A tyrosine on one of the target's helices sits amid the binding site, offering an aromatic ring on a surface rich in lysine and arginine. The target is a PadR family transcriptional regulator from Bacillota, and the binder is a 94-residue minibinder. All structures and binding outcomes here come from prediction, and none has been measured.

Target sequence: MSTSQMLKGILEGCLLAIISEGEIYGYEMSEKLAKYGFTMASEGSIYPLLIRMQKEGLITSVMKESPSGPKRKYYTLTEKGEEVT

Starting binder: GPAKRVHLVLRYKGKVIAEKLIKKSEADKDGIYPLPVTYKDDDGDTQKTTAFIDLDELEAGGQNNQNAIDIANDSKKPKELDLSDFTIEAEFLN

Structure prediction before any mutation:
Amino acid sequence: MSTSQMLKGILEGCLLAIISEGEIYGYEMSEKLAKYGFTMASEGSIYPLLIRMQKEGLITSVMKESPSGPKRKYYTLTEKGEEVT
Amino acid sequence: GPAKRVHLVLRYKGKVIAEKLIKKSEADKDGIYPLPVTYKDDDGDTQKTTAFIDLDELEAGGQNNQNAIDIANDSKKPKELDLSDFTIEAEFLN
Repeated sequence: MSTSQMLKGILEGCLLAIISEGEIYGYEMSEKLAKYGFTMASEGSIYPLLIRMQKEGLITSVMKESPSGPKRKYYTLTEKGEEVT
Repeated sequence: GPAKRVHLVLRYKGKVIAEKLIKKSEADKDGIYPLPVTYKDDDGDTQKTTAFIDLDELEAGGQNNQNAIDIANDSKKPKELDLSDFTIEAEFLN
């Protein structure tokens, strides 16, 4: 297992934990990751992981209006995602 | 036979902001293709973005499938983007 794969696995685990706390969209996730010290976790690094986790059936998304108006994908855990958290 | 190439068209509020012919093999192992896009929004502001496009979802789910795309704003002072302003179209080719 490469260092890059290990870092993606850790980040994936953190994203699942964040999503388990409540419905959230990508910008909010990047802010929470930065707050926890993951300064490399930009929206650009998160979105491919979110898409992969959705394809694996761990999370699901809905389009919803954000508090400021723009529509974003909000993520929640599936039943499968709750089992691995 | 199975498609090997994809003609992608990305629109912002109906206006083409990116158009590209790619090989499906250019996507990563999860089928995700990152497409850097710089465009001018309706306010006249330049937005630097990366569109992350799920080619497998587009092939399976049809055109304008919002599950197939998300967009990161890479700009220095990013506006929050409205994902509903964007549409992705694909033609899968041999």

That tyrosine is Y47, and binder residues F52, D70 and A72 lie against it. The binder's D30, D54 and D56 form salt bridges with target R52 and K55, while its backbone hydrogen-bonds to the target strand at K71, R72 and K73. Each mutant is compared with its parent, the best design so far.

The first mutant is K29Y/A72M/D82Q. Binder K29 sits near the like-charged target R52, A72 rests on E43 and Y47, and D82 touches P70 and hydrogen-bonds to the K71 backbone. Predicted binding is greatly reduced. No reliable pose emerges; methionine may be too bulky for the alanine's place, but the three changes cannot be separated.

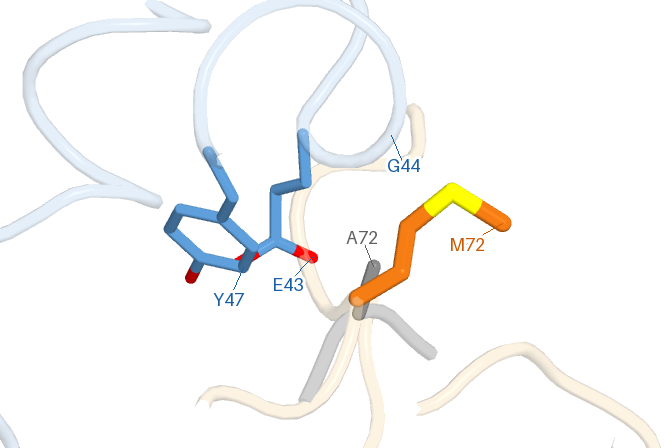
A72M laid onto the parent's pose, with the old side chain gray, the new one orange, and target E43, G44 and Y47 blue. The close-ups each come from a single predicted structure, whose polar contacts are dashed; the text goes by what most predictions agree on, which may be fewer bonds.

N67V/I69F/D70M changes a loop residue that grazes target Q54, S61 and K73, a strand residue whose backbone bonds to K73, and an aspartate that lies on Y47 and hydrogen-bonds to Y75. Predicted binding is improved, and this mutant becomes the parent. M70 packs against Y47 and K73, F69 keeps the backbone bond, and V67 brushes K73. Further along the binder, P78 gains a backbone bond to target Y27, L81 loses one to R72, and E80 trades bonds to S66 and S68 for Y27 packing and an R72 salt bridge. Methionine plausibly suits an aromatic ring and a lysine's hydrocarbon stem better than aspartate does, though the credit belongs to the set.

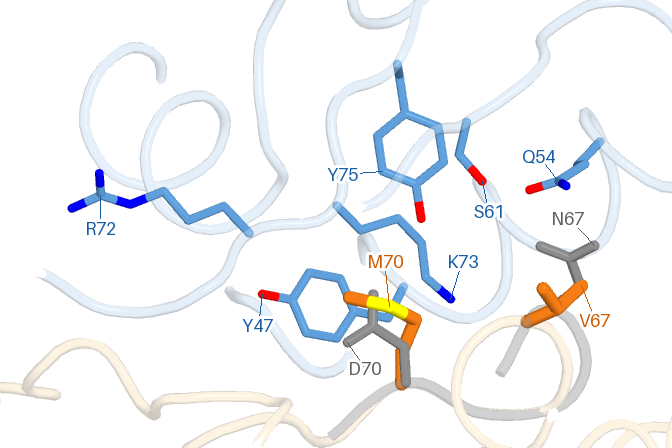
D70M and N67V with target Y47, Q54, S61, R72, K73 and Y75.

In M70G/I71L/A72S, all three old residues meet target Y47, I71 only lightly; M70 also touches K73, and A72 touches E43. The combination is predicted to be very damaging. None of the new residues holds a lasting contact, and backbone bonds to target E43 and Y27 disappear. Glycine may both remove packing and loosen the strand.

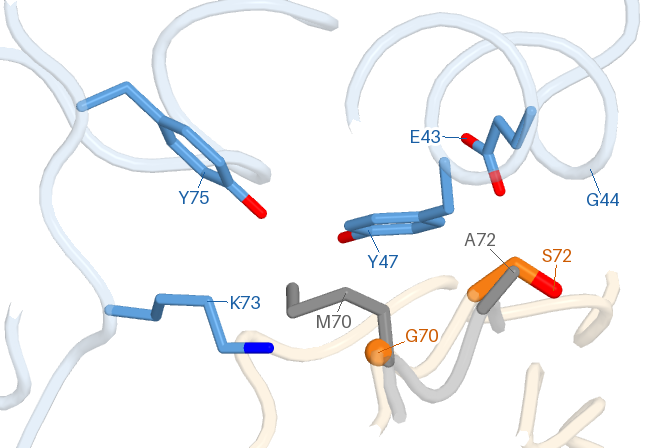
M70G and A72S with target E43, G44, Y47, K73 and Y75.

N73K replaces a strand residue whose backbone bonds to target E43. Predicted binding falls sharply. The new lysine lies against target Y27, and both the E43 bond and binder P78's bond to Y27 are lost, suggesting that the longer side chain disturbs the local backbone fit.

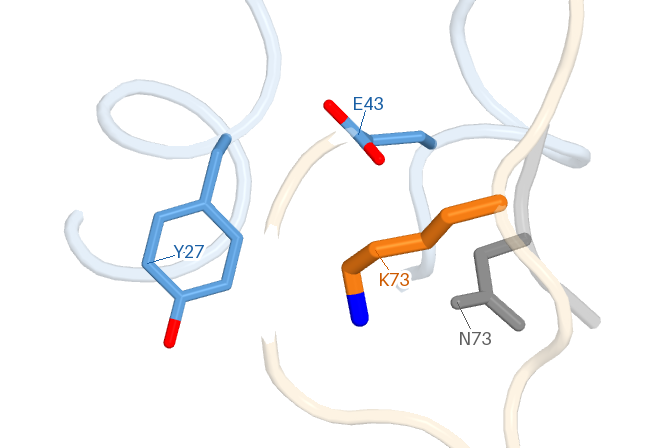
N73K with target Y27 and E43.

A72S, now alone, adds a hydroxyl to the methyl group resting on target E43 and Y47. Predicted binding is reduced. Serine keeps both neighbors, so the contacts offer no explanation, though partly burying a polar group may be costly.

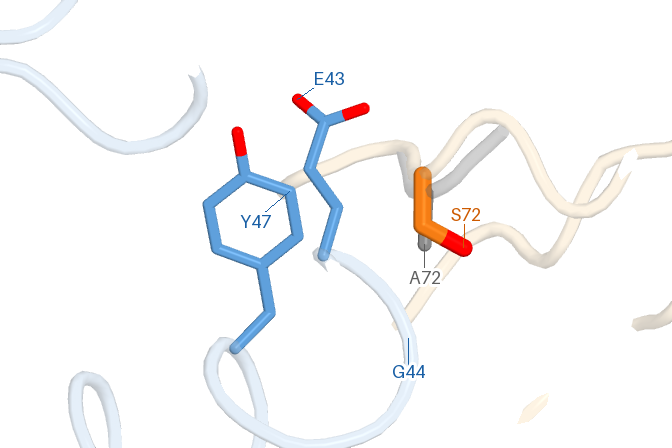
A72S with target E43, G44 and Y47.

I32K/N73D/E80K alters the binder's contact with target I51, its backbone bond to E43, and the glutamate that touches Y27 and P70 and pairs with R72. These changes are predicted to be severely damaging. The binder cannot be placed with confidence. A lysine facing R72 could be repelled, but either other change may contribute.

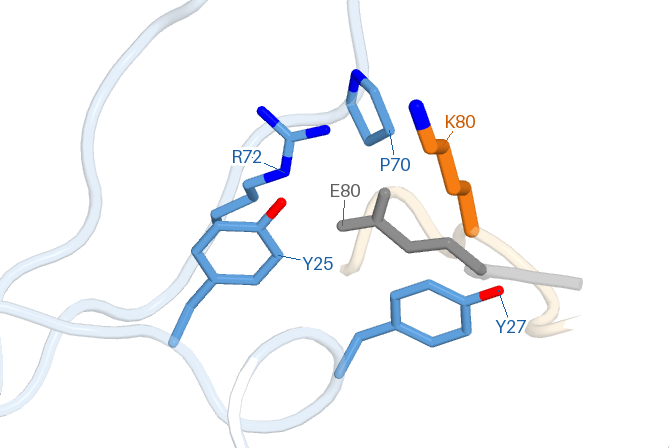
E80K laid onto the parent's pose, with target Y25, Y27, P70 and R72.

Next is Q66M/I71Y/N73Y. The backbones of binder Q66 and N73 bond to target K73 and E43 respectively, while I71 skims Y47. Predicted binding is much reduced. The pose shifts: Y71 reaches Y27 and E43, Y73 has no stable partner, A72 leaves E43 and Y47, and M70 leaves K73. The new aromatic contacts apparently do not repay the packing they displace.

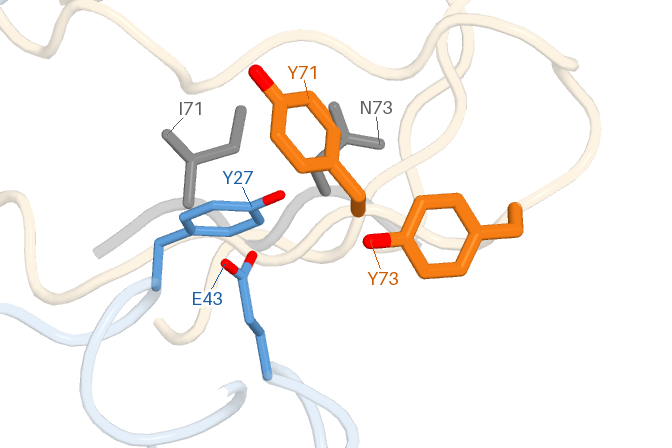
I71Y and N73Y with target Y27 and E43, the parent laid onto the new pose.

F69N changes a strand residue that holds target K73 through its backbone. The change is predicted to be highly damaging. N69 lies on Y47 instead, while binder M70, A72 and N73 lose contacts with target K73, Y47 and E43 respectively. Both isoleucine and phenylalanine support the backbone bond, so a hydrophobic side chain probably helps position this strand.

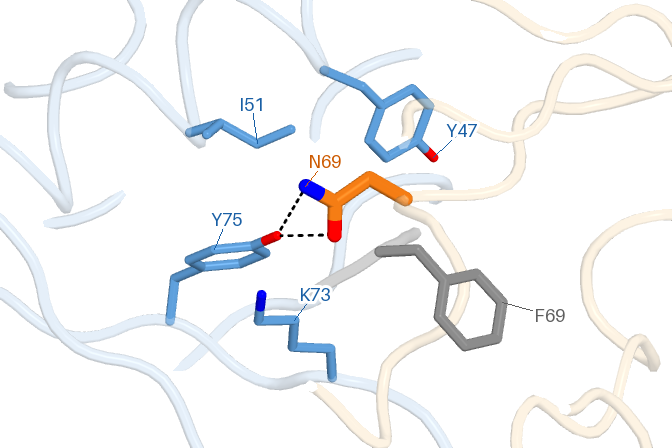
F69N with target Y47, I51, K73 and Y75, the parent laid onto the new pose.

P78I replaces the loop proline whose backbone bonds to target Y27. Predicted binding is strongly reduced. Isoleucine makes no lasting target contact, perhaps because the loop needs proline's rigid ring to present its carbonyl.

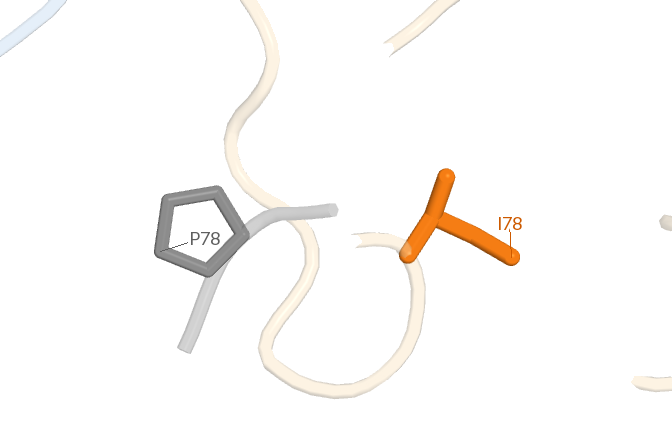
P78I with the parent laid onto the new pose and no target residue close enough to draw.

T38S removes a methyl group from a strand residue with no stable target contact. The change is predicted to be advantageous and is carried forward. Serine also stays off the target, so the contacts do not explain the gain.

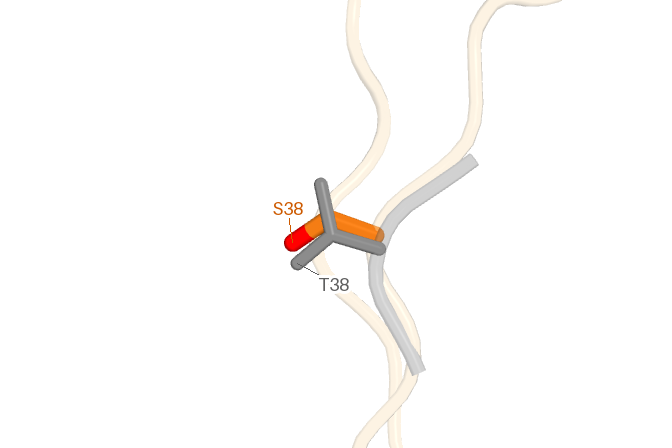
T38S, with no target residue close enough to draw.

In D54E/P78K/S84Y, the old aspartate touches target I51 and pairs with K55, the proline bonds to Y27, and the serine rests on K71. Predicted binding drops steeply. No dependable pose results, so we cannot tell whether the longer acid at position 54 would be tolerated alone.

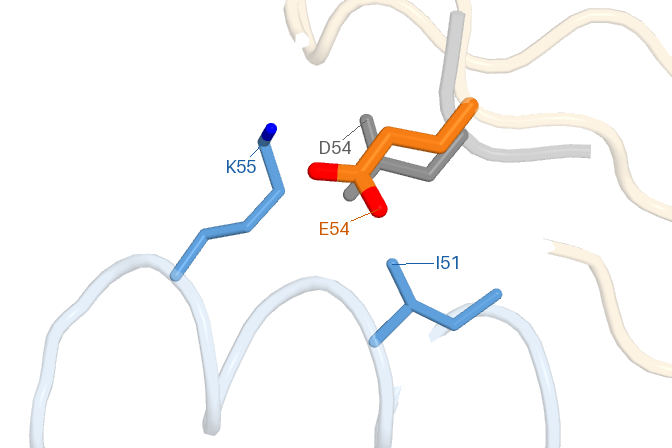
D54E laid onto the parent's pose, with target I51 and K55.

P78K by itself changes the same proline, with its backbone bond to target Y27. It is predicted to be damaging. Lysine only grazes Y27, and the bond is gone. Two quite different replacements lose this bond, which fits a role for proline in shaping the loop.

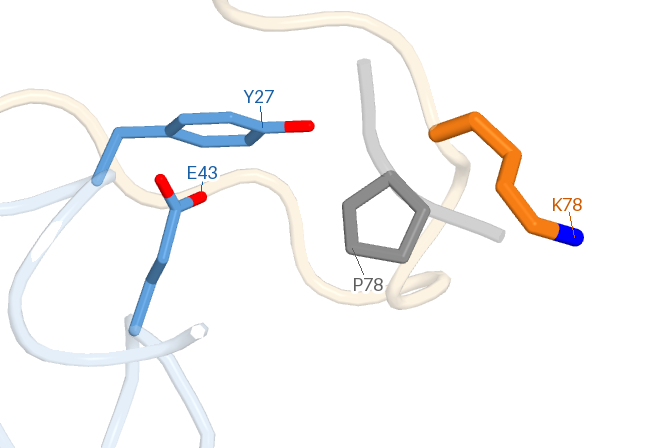
P78K with target Y27 and E43.

I71R/A72V/D74G changes the alanine seated on target E43 and Y47, the isoleucine brushing the same pair, and a loop aspartate just reaching G44. Predicted binding is greatly reduced, and the pose is uncertain. Valine's branch may crowd the target helix, although its effect is not isolated.

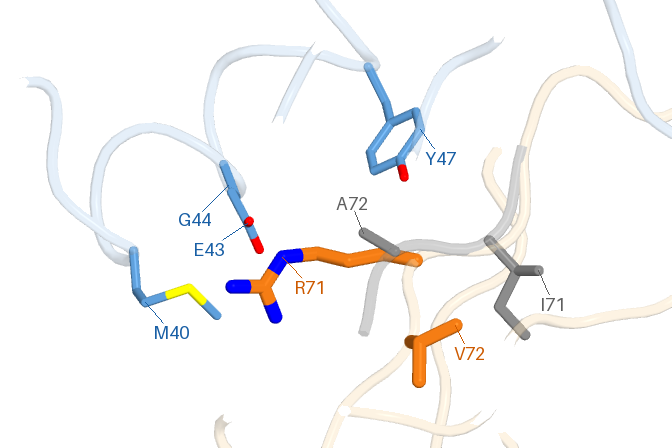
I71R and A72V with target M40, E43, G44 and Y47.

E80M replaces the loop glutamate that lies on target Y27 and pairs with R72. This single change is predicted to be very damaging, leaving no convincing pose. Methionine has similar reach but no charge, so the lost salt bridge is the likely cause.

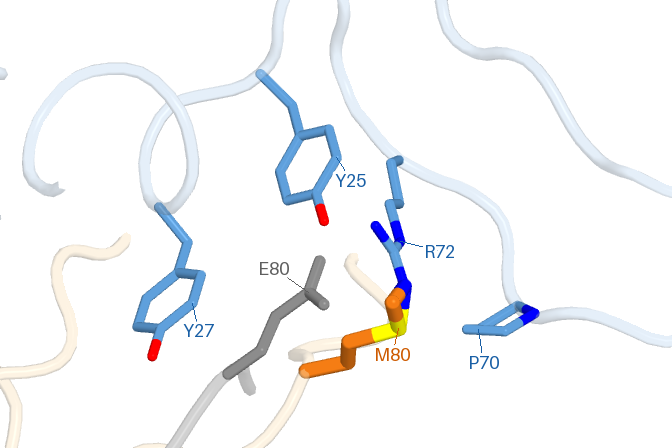
E80M with target Y25, Y27, P70 and R72.

Q66Y alters a loop residue that hydrogen-bonds to target K71 and, through its backbone, to K73. Predicted binding is sharply reduced. Tyrosine keeps the backbone bond and packs against M63, but loses the K71 bond. A slender, flexible side chain may fit here better than a ring.

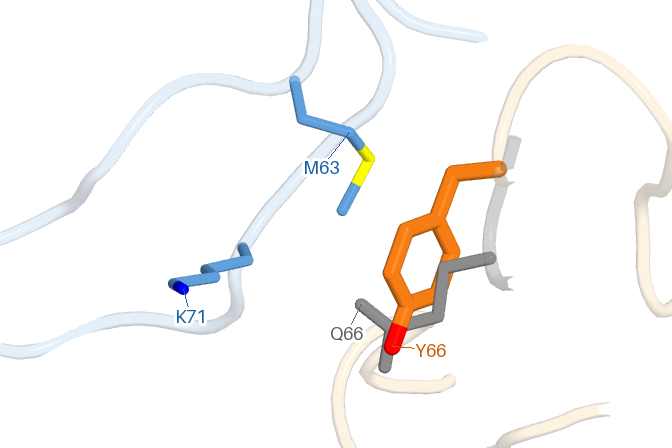
Q66Y with target M63 and K71.

D82L replaces a loop aspartate that touches target P70 and bonds to the K71 backbone. Predicted binding is improved, and the change is kept. Leucine retains the P70 contact without the hydrogen bond. Binder L83 moves from target M63 to K73, while F52 loses Y47 and S84 loses K71. A nonpolar side chain is plausibly a better partner for the proline ring.

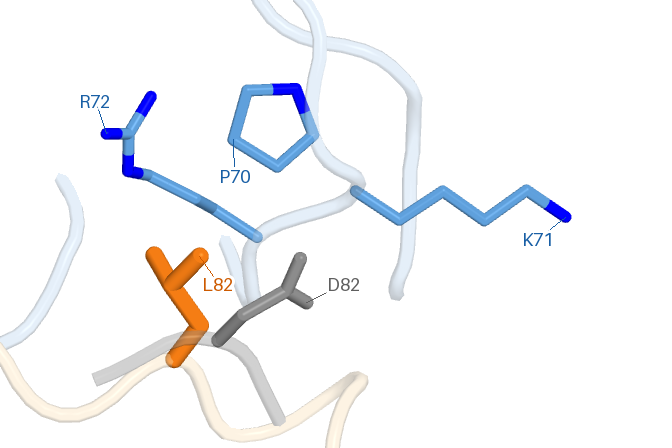
D82L with target P70, K71 and R72.

The best design carries T38S/N67V/I69F/D70M/D82L. Its predicted binding is greatly improved over the start, and its interface is modelled with confidence.

Final binder: GPAKRVHLVLRYKGKVIAEKLIKKSEADKDGIYPLPVSYKDDDGDTQKTTAFIDLDELEAGGQNNQVAFMIANDSKKPKELLLSDFTIEAEFLN

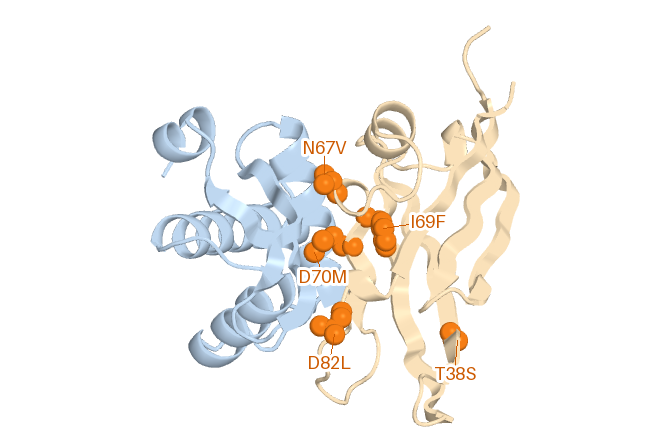
The whole final complex, with the target pale blue, the binder pale orange, and side chains that differ from the start as orange spheres.

The predictions favor a binder strand with nonpolar side chains around target Y47. Methionine at binder position 70 reaches Y47, I51, K73 and Y75, a small alanine at 72 fits against E43 and Y47, and a hydrophobic residue at 69 seems to hold the strand in place. The backbones of binder Q66, V67 and F69 bond to target K73, and that of binder N73 to target E43.

Around this core, the predictions favor glutamate at binder position 80 for target R72, proline at 78, and leucine at 82 against target P70. The favored design also keeps I32 and F52 on the target helix and D54 and D56 paired with target K55, although none of these is changed alone. The changes to avoid are polar residues at 69 or 72, lysine at 73, tyrosine at 66, and loss of either the proline at 78 or the negative charge at 80.